# Design review: a minibinder against a Flavobacterium DUF6150 family protein

Target, a DUF6150 family protein from Flavobacterium: MKKILFTTCFLISFCGYSQEYHIDNTNINSFKVYEVNAPEQADVFVFFVKNKGQINKKYCWFIGKRTATSSPIRYVYFPQQADLKIYRVKIKEQAGYKKGG

Starting minibinder, 93 residues: MSKKEKFLKRLKESIKELKKIHEKEPENEQEKEVIDFLEEVYEEAEKNFSLEKLDEKFVTEGTDSVPHGNPPISNEFKEVSSKFYSFFQELLQ

Folding the sequences together gives this model.
Amino acid sequence: MKKILFTTCFLISFCGYSQEYHIDNTNINSFKVYEVNAPEQADVFVFFVKNKGQINKKYCWFIGKRTATSSPIRYVYFPQQADLKIYRVKIKEQAGYKKGG
Amino acid sequence: MSKKEKFLKRLKESIKELKKIHEKEPENEQEKEVIDFLEEVYEEAEKNFSLEKLDEKFVTEGTDSVPHGNPPISNEFKEVSSKFYSFFQELLQ
């Protein structure tokens, strides 16, 4: 009984918002992003961190090697293909701002 | 004109324009990858035109470059490439 509850909690944590990604261009299910140069063209602002230990809020992304907790992502060639259009910011506090609120 | 002729003409024009824009920042790896991909598409479409297979190629391919560095793809480049892809989406309908 306790093992089932523990396993369920584990599975819930893997469905969460990791903000940790690895590039996988061969996976059709990879999350598709396109980087824009103007904030008004973006769906959301993203701050890139240098290691996963620096992830401290949503849209602070770490892109690194594949791990058990990373999610597949790919940068698409055209913005119409993207699930999310992002604007890269240089100040962590700006991460998560969205156009049109 | 046939869909093949429309596609090849527009793609050739887009590649020419993208190359001209890319000359301003020839070190931009992501712009080069897009141009190389579109040239590959041109060769395939010229030999064996199939909108279904072309759509499949666009959907399954992406950049190997991680966009950590500078310079980013220019706005001018993005506008031209986006207009071409919109044209392609209209052809698929």

The site centered on target residues R74 to Q81, which run from a strand through a loop into a helix. Binder helices 2, 3 and 4 gathered around target Y77 to Q81, while the long loop between helices 3 and 4 reached target N25, N37, Y75 and R88. All structures and changes in binding described here were computed, not measured.

## The target strand and the Y77 to Q81 patch

Step 1, D64L, was predicted to be strongly beneficial. The binder's loop aspartate had hydrogen-bonded to target N25. Leucine reached N25 through its backbone, paired backbone to backbone with target Y75, and lay against Y75 and Y77. Nearby, binder G62 gained a backbone pairing with Y77. A nonpolar side chain probably suited these aromatic rings better than a charge did. This variant became the baseline.

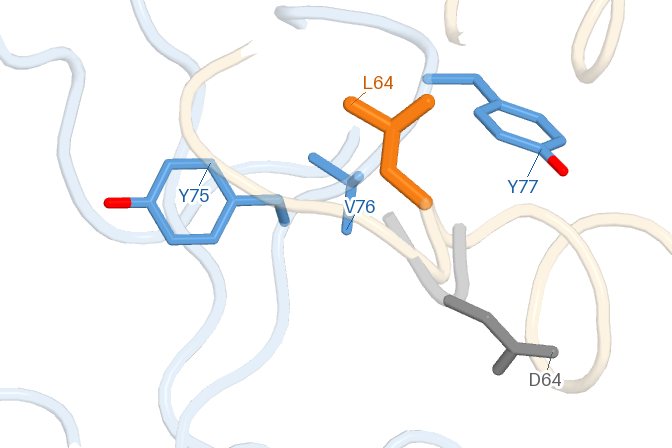
D64L beside target Y75, V76 and Y77 (blue), with the old side chain (gray) overlaid on the pose of the new one (orange). Only one of the repeated predictions is pictured each time, with dashes for its possible hydrogen bonds; some don't hold up in repeat predictions, and the text doesn't count them.

Step 2, Q89L in helix 4, was computed to be neutral and was not kept. Both side chains rested against target Q80, so the added hydrophobicity apparently offered little.

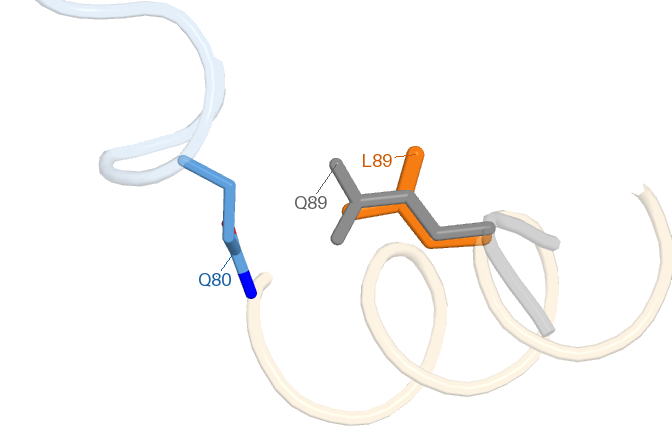
Q89L beside target Q80.

In step 3, G62W made the design much less likely to bind, by the model. The loop glycine had paired with the backbone of target Y77, whereas the variant could not be placed reliably. Such a close approach probably left no room for an indole ring.

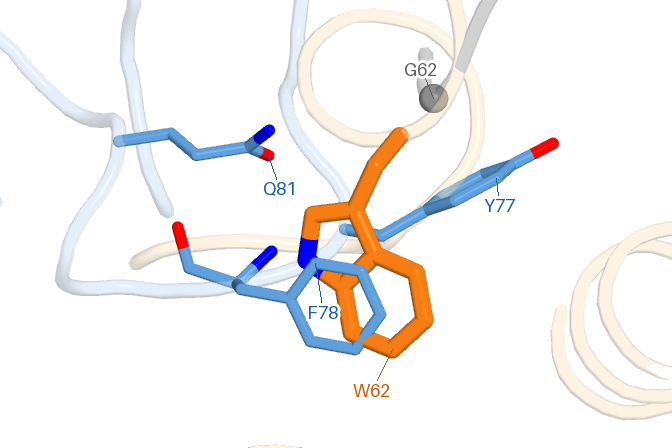
G62W laid onto the earlier pose, with target Y77, F78 and Q81.

Step 4 combined S74N in the loop with S82W in helix 4, and the predicted effect was strongly negative. Binder position 74 only grazed target N37 in either form. Tryptophan covered target P79 and Q80 but gave up serine's side-chain hydrogen bond to Q80, and binder H68 lost contacts with target E35, F48 and Y75. The added bulk may have shifted the binder, although neither substitution was tested alone.

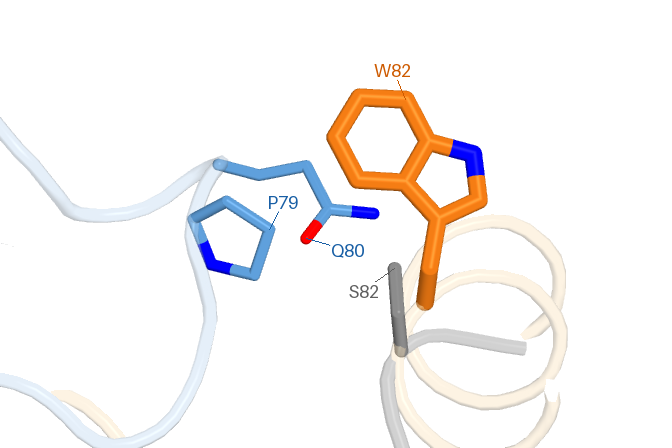
S82W beside target P79 and Q80.

V34K, step 5, was computed to be highly unfavorable. The helix 2 valine had sat against target Y77, and with lysine no dependable complex emerged. Burying a charge beside that ring was a plausible cause.

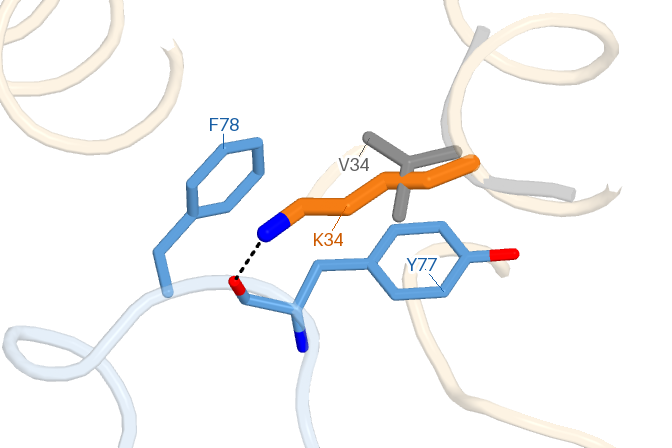
V34K beside target Y77 and F78.

## The binder loop and its flanking helices

Step 6 made G62R, T63I, K78V and Y85V together and was predicted to be strongly deleterious. In the baseline, binder G62 and T63 hydrogen-bonded to target Y77. On helix 4, K78 engaged target Y34, E35 and N37, and Y85 lay across target F78, Q80 and Q81. The variant had no well-defined binding mode, and the loss could not be assigned to one substitution.

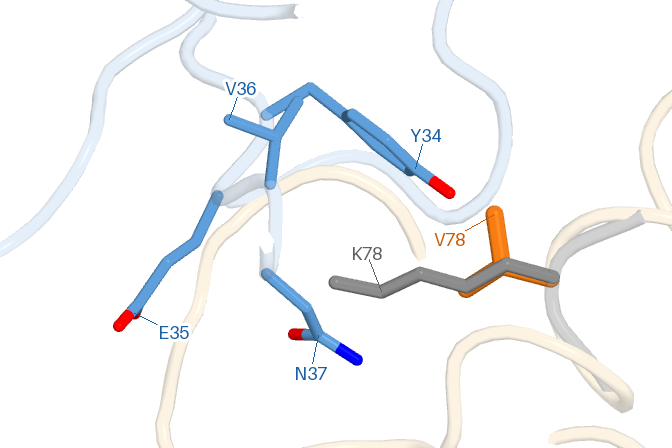
K78V laid onto the earlier pose, with target Y34, E35 and N37.

With F37G and K78Y in step 7, the predicted effect was large and negative. Glycine removed the ring that had met target Y77 and may have loosened helix 2. Tyrosine replaced a lysine that had hydrogen-bonded to target E35 and N37. Either could explain why the model found no convincing placement.

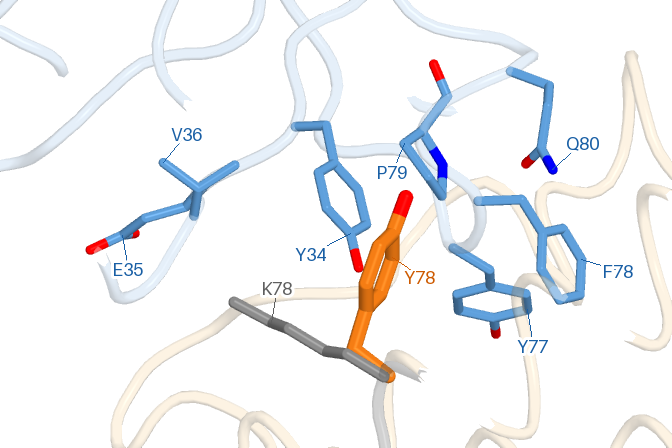
K78Y laid onto the earlier pose, with target Y34, E35 and Y77 to Q80.

Step 8, comprising F37Y, F58G, L64F and P67A, was computed to be very unfavorable. The original side chains had all supplied packing: binder F37 against target Y77, F58 against target F78, L64 against target Y75 and Y77, and P67 against target I23 and Y75. The new complex was too uncertain to show which change mattered.

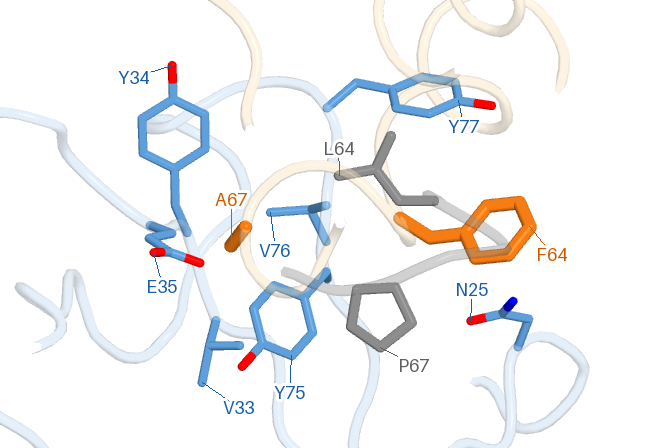
L64F and P67A laid onto the earlier pose, with target N25, Y34, Y75 and Y77.

## Along the binder loop

Step 9, H68F, was predicted to be neutral, leaving the D64L variant as the baseline. Phenylalanine preserved histidine's packing against target F48 and R88 but lost the contact with target Y75 and the hydrogen bond to target E35. That bond therefore seemed dispensable.

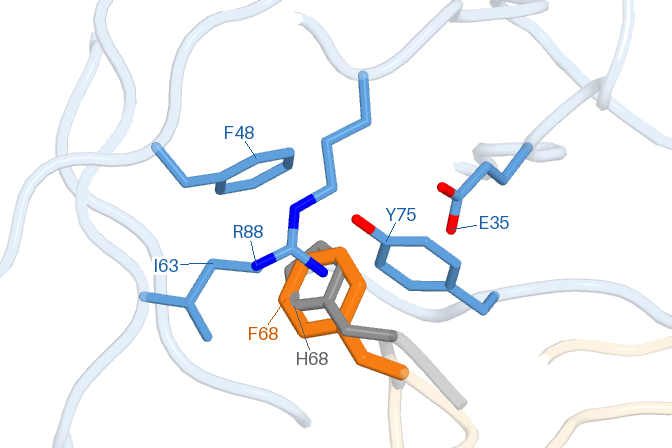
H68F among target E35, F48, I63, Y75 and R88.

After I73M in step 10, the design was more likely to bind, by the model. Both residues made the same backbone hydrogen bond to target N37. Elsewhere, binder H68 traded target E35 and Y75 for target I63, and binder E33 stopped packing against target Y77. These contacts did not clearly explain the gain. M73 joined the baseline.

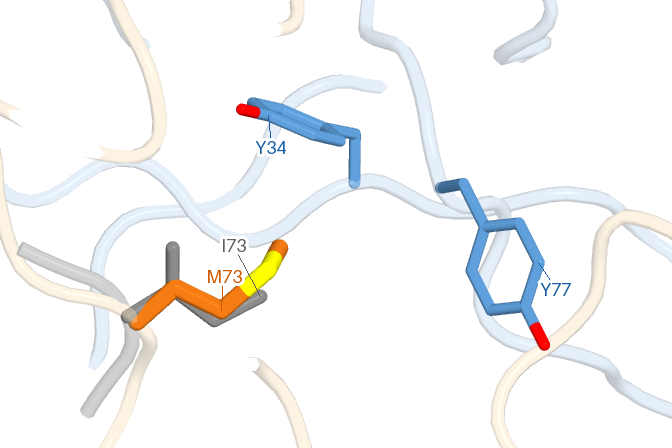
I73M with target Y34 and Y77.

Step 11 introduced F58L, G62A, G69Y and S74M, a set predicted to be highly deleterious. Binder G69 and S74 had only brushed the target, whereas F58 had engaged target F78 and Q81, and G62 had paired with target Y77. No reliable arrangement was found for the variant. Losing G62 was a reasonable suspect given step 3, but alanine there was never isolated.

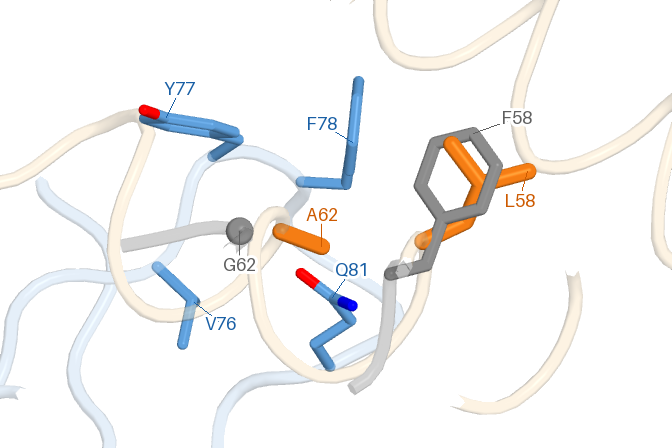
G62A and F58L laid onto the earlier pose, with target V76, Y77, F78 and Q81.

The predicted effect of step 12, L64W, was negative. Tryptophan still lay against target Y75 and Y77, but its backbone no longer paired with Y75, and binder G62 lost its pairing with Y77. The larger ring appeared to keep the nonpolar contact at the expense of the loop's alignment with the target strand.

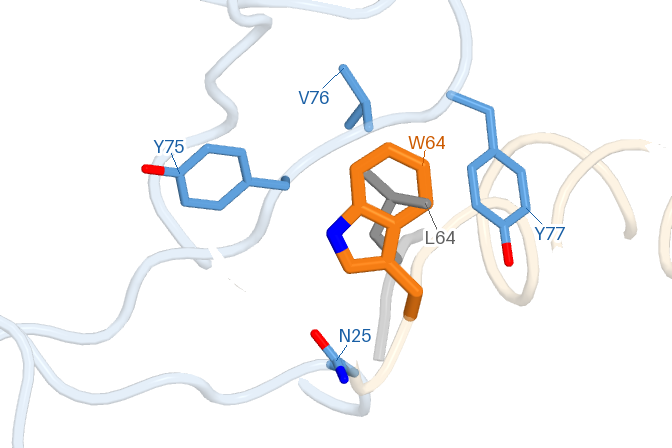
L64W beside target N25, Y75, V76 and Y77.

## Around target Y34, N37 and F78

Step 13 paired H68Q with K78T and was computed to be favorable. Glutamine stayed against target I63 but left target F48. Threonine gave up lysine's bonds to target E35 and N37, hydrogen-bonded to target Y34 instead, and touched target P79. Binder N70 and P72 also picked up target R88 and E35, respectively. A short hydroxyl side chain may have fitted well beside Y34, though the credit belonged to the pair. Both entered the baseline.

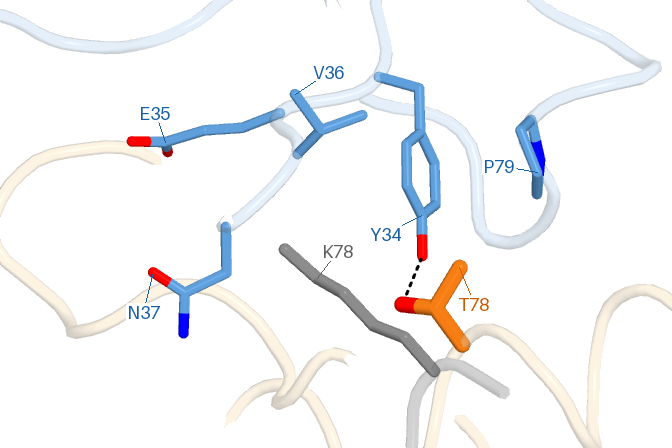
K78T among target Y34, E35, N37 and P79.

Step 14, with V34I, L64E, Q68N and N75P, left the design far less likely to bind, by the model. Isoleucine kept target Y77 but lost target F78, asparagine fell away from target I63, and proline could not donate the hydrogen bond that binder N75 had made to target N37. Glutamate lost leucine's aromatic packing and backbone bonds, and binder T63 paired with target Y75, as it had at the start. This echo of D64 suggested that an acid suited position 64 poorly, although the other substitutions may have contributed.

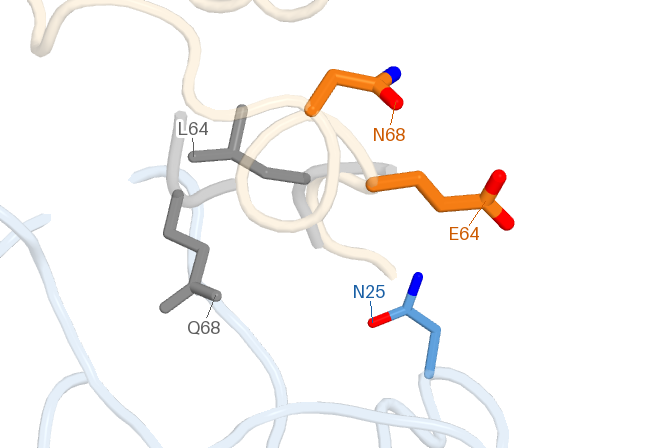
L64E and Q68N with target N25, the old binder laid onto the new pose.

S81K, step 15, was predicted to be strongly deleterious. The helix 4 serine had tucked against target F78, and the lysine variant could not be positioned with any certainty. The space was probably too tight or too nonpolar for a long, charged side chain.

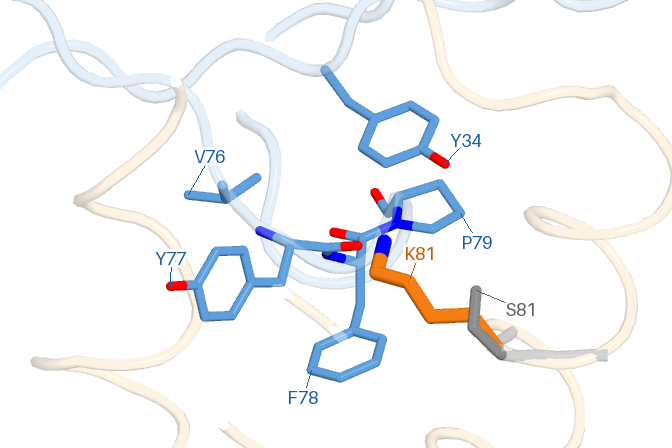
S81K laid onto the earlier pose, with target Y34 and V76 to P79.

## Target charges at E35, R74 and R88

Step 16, Q30K in helix 2, made no appreciable difference to predicted binding and was set aside. Glutamine had made no lasting contact. Lysine formed a salt bridge with target E35 but also approached target R88, so attraction and repulsion may have cancelled.

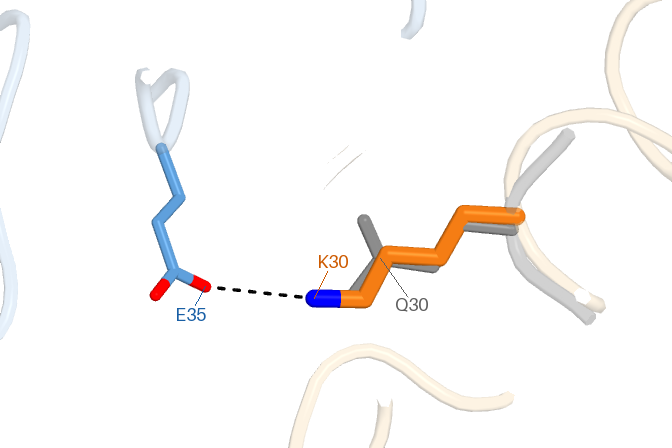
Q30K beside target E35.

Step 17 combined Q30K, E33D, T63D and G69E, and was predicted to be beneficial. Binder K30 again sat near target E35 and R88. Binder D33 hydrogen-bonded to and lay against target Y77, which glutamate had only skimmed. Binder D63 added a salt bridge to target R74 and a hydrogen bond to target N25, both residues that threonine had simply leaned on. The backbone of binder E69 bonded to R88, which glycine had hardly reached. Better polar complementarity was a plausible explanation, but only Q30K had been tested alone, without effect. All four were carried forward.

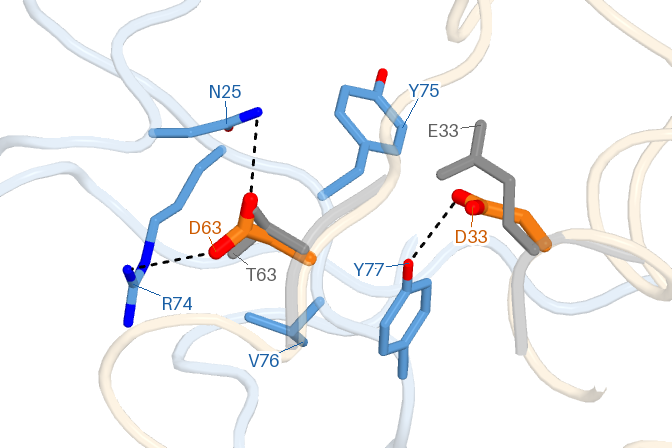
T63D and E33D with target N25, R74, Y75 and Y77.

## The whole interface

The best design came from step 17 and carried Q30K, E33D, T63D, D64L, H68Q, G69E, I73M and K78T. Its interface was modelled with confidence, and it was predicted to be far more likely to bind than the start.

Final sequence: MSKKEKFLKRLKESIKELKKIHEKEPENEKEKDVIDFLEEVYEEAEKNFSLEKLDEKFVTEGDLSVPQENPPMSNEFTEVSSKFYSFFQELLQ

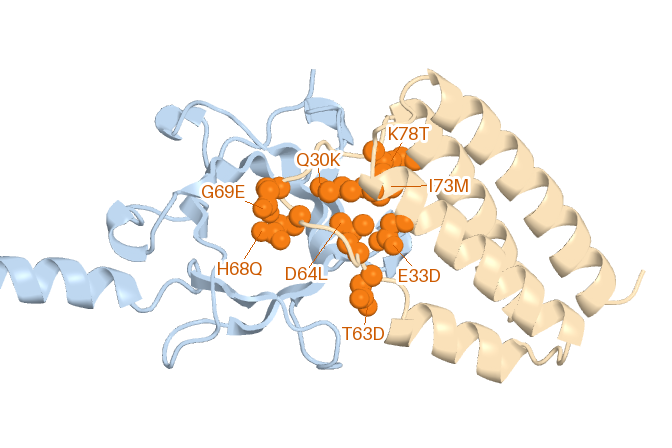
The final complex, with the target pale blue, the binder pale orange and the side chains that differ from the start as orange spheres.

The predictions favored a binder loop lying backbone to backbone with target Y75 and Y77, with glycine at binder position 62 and a medium-sized nonpolar residue, leucine, at 64. Around it, binder V34, F37, F58 and Y85 covered target Y77 and F78. Small hydroxyl residues at binder positions 78, 81, 82 and 86 fitted the surface formed by target Y34 and F78 to Q80. The model also preferred methionine at 73 and, within combined substitutions, glutamine at 68 and aspartates at 33 and 63, the latter facing target R74.

The predictions argued against tryptophan at binder positions 62 and 64, an acid at 64, and lysine at 34 or 81. Bulk at 82 and removal of the rings at 37, 58 or 85 were also suspect, though tested only alongside other changes.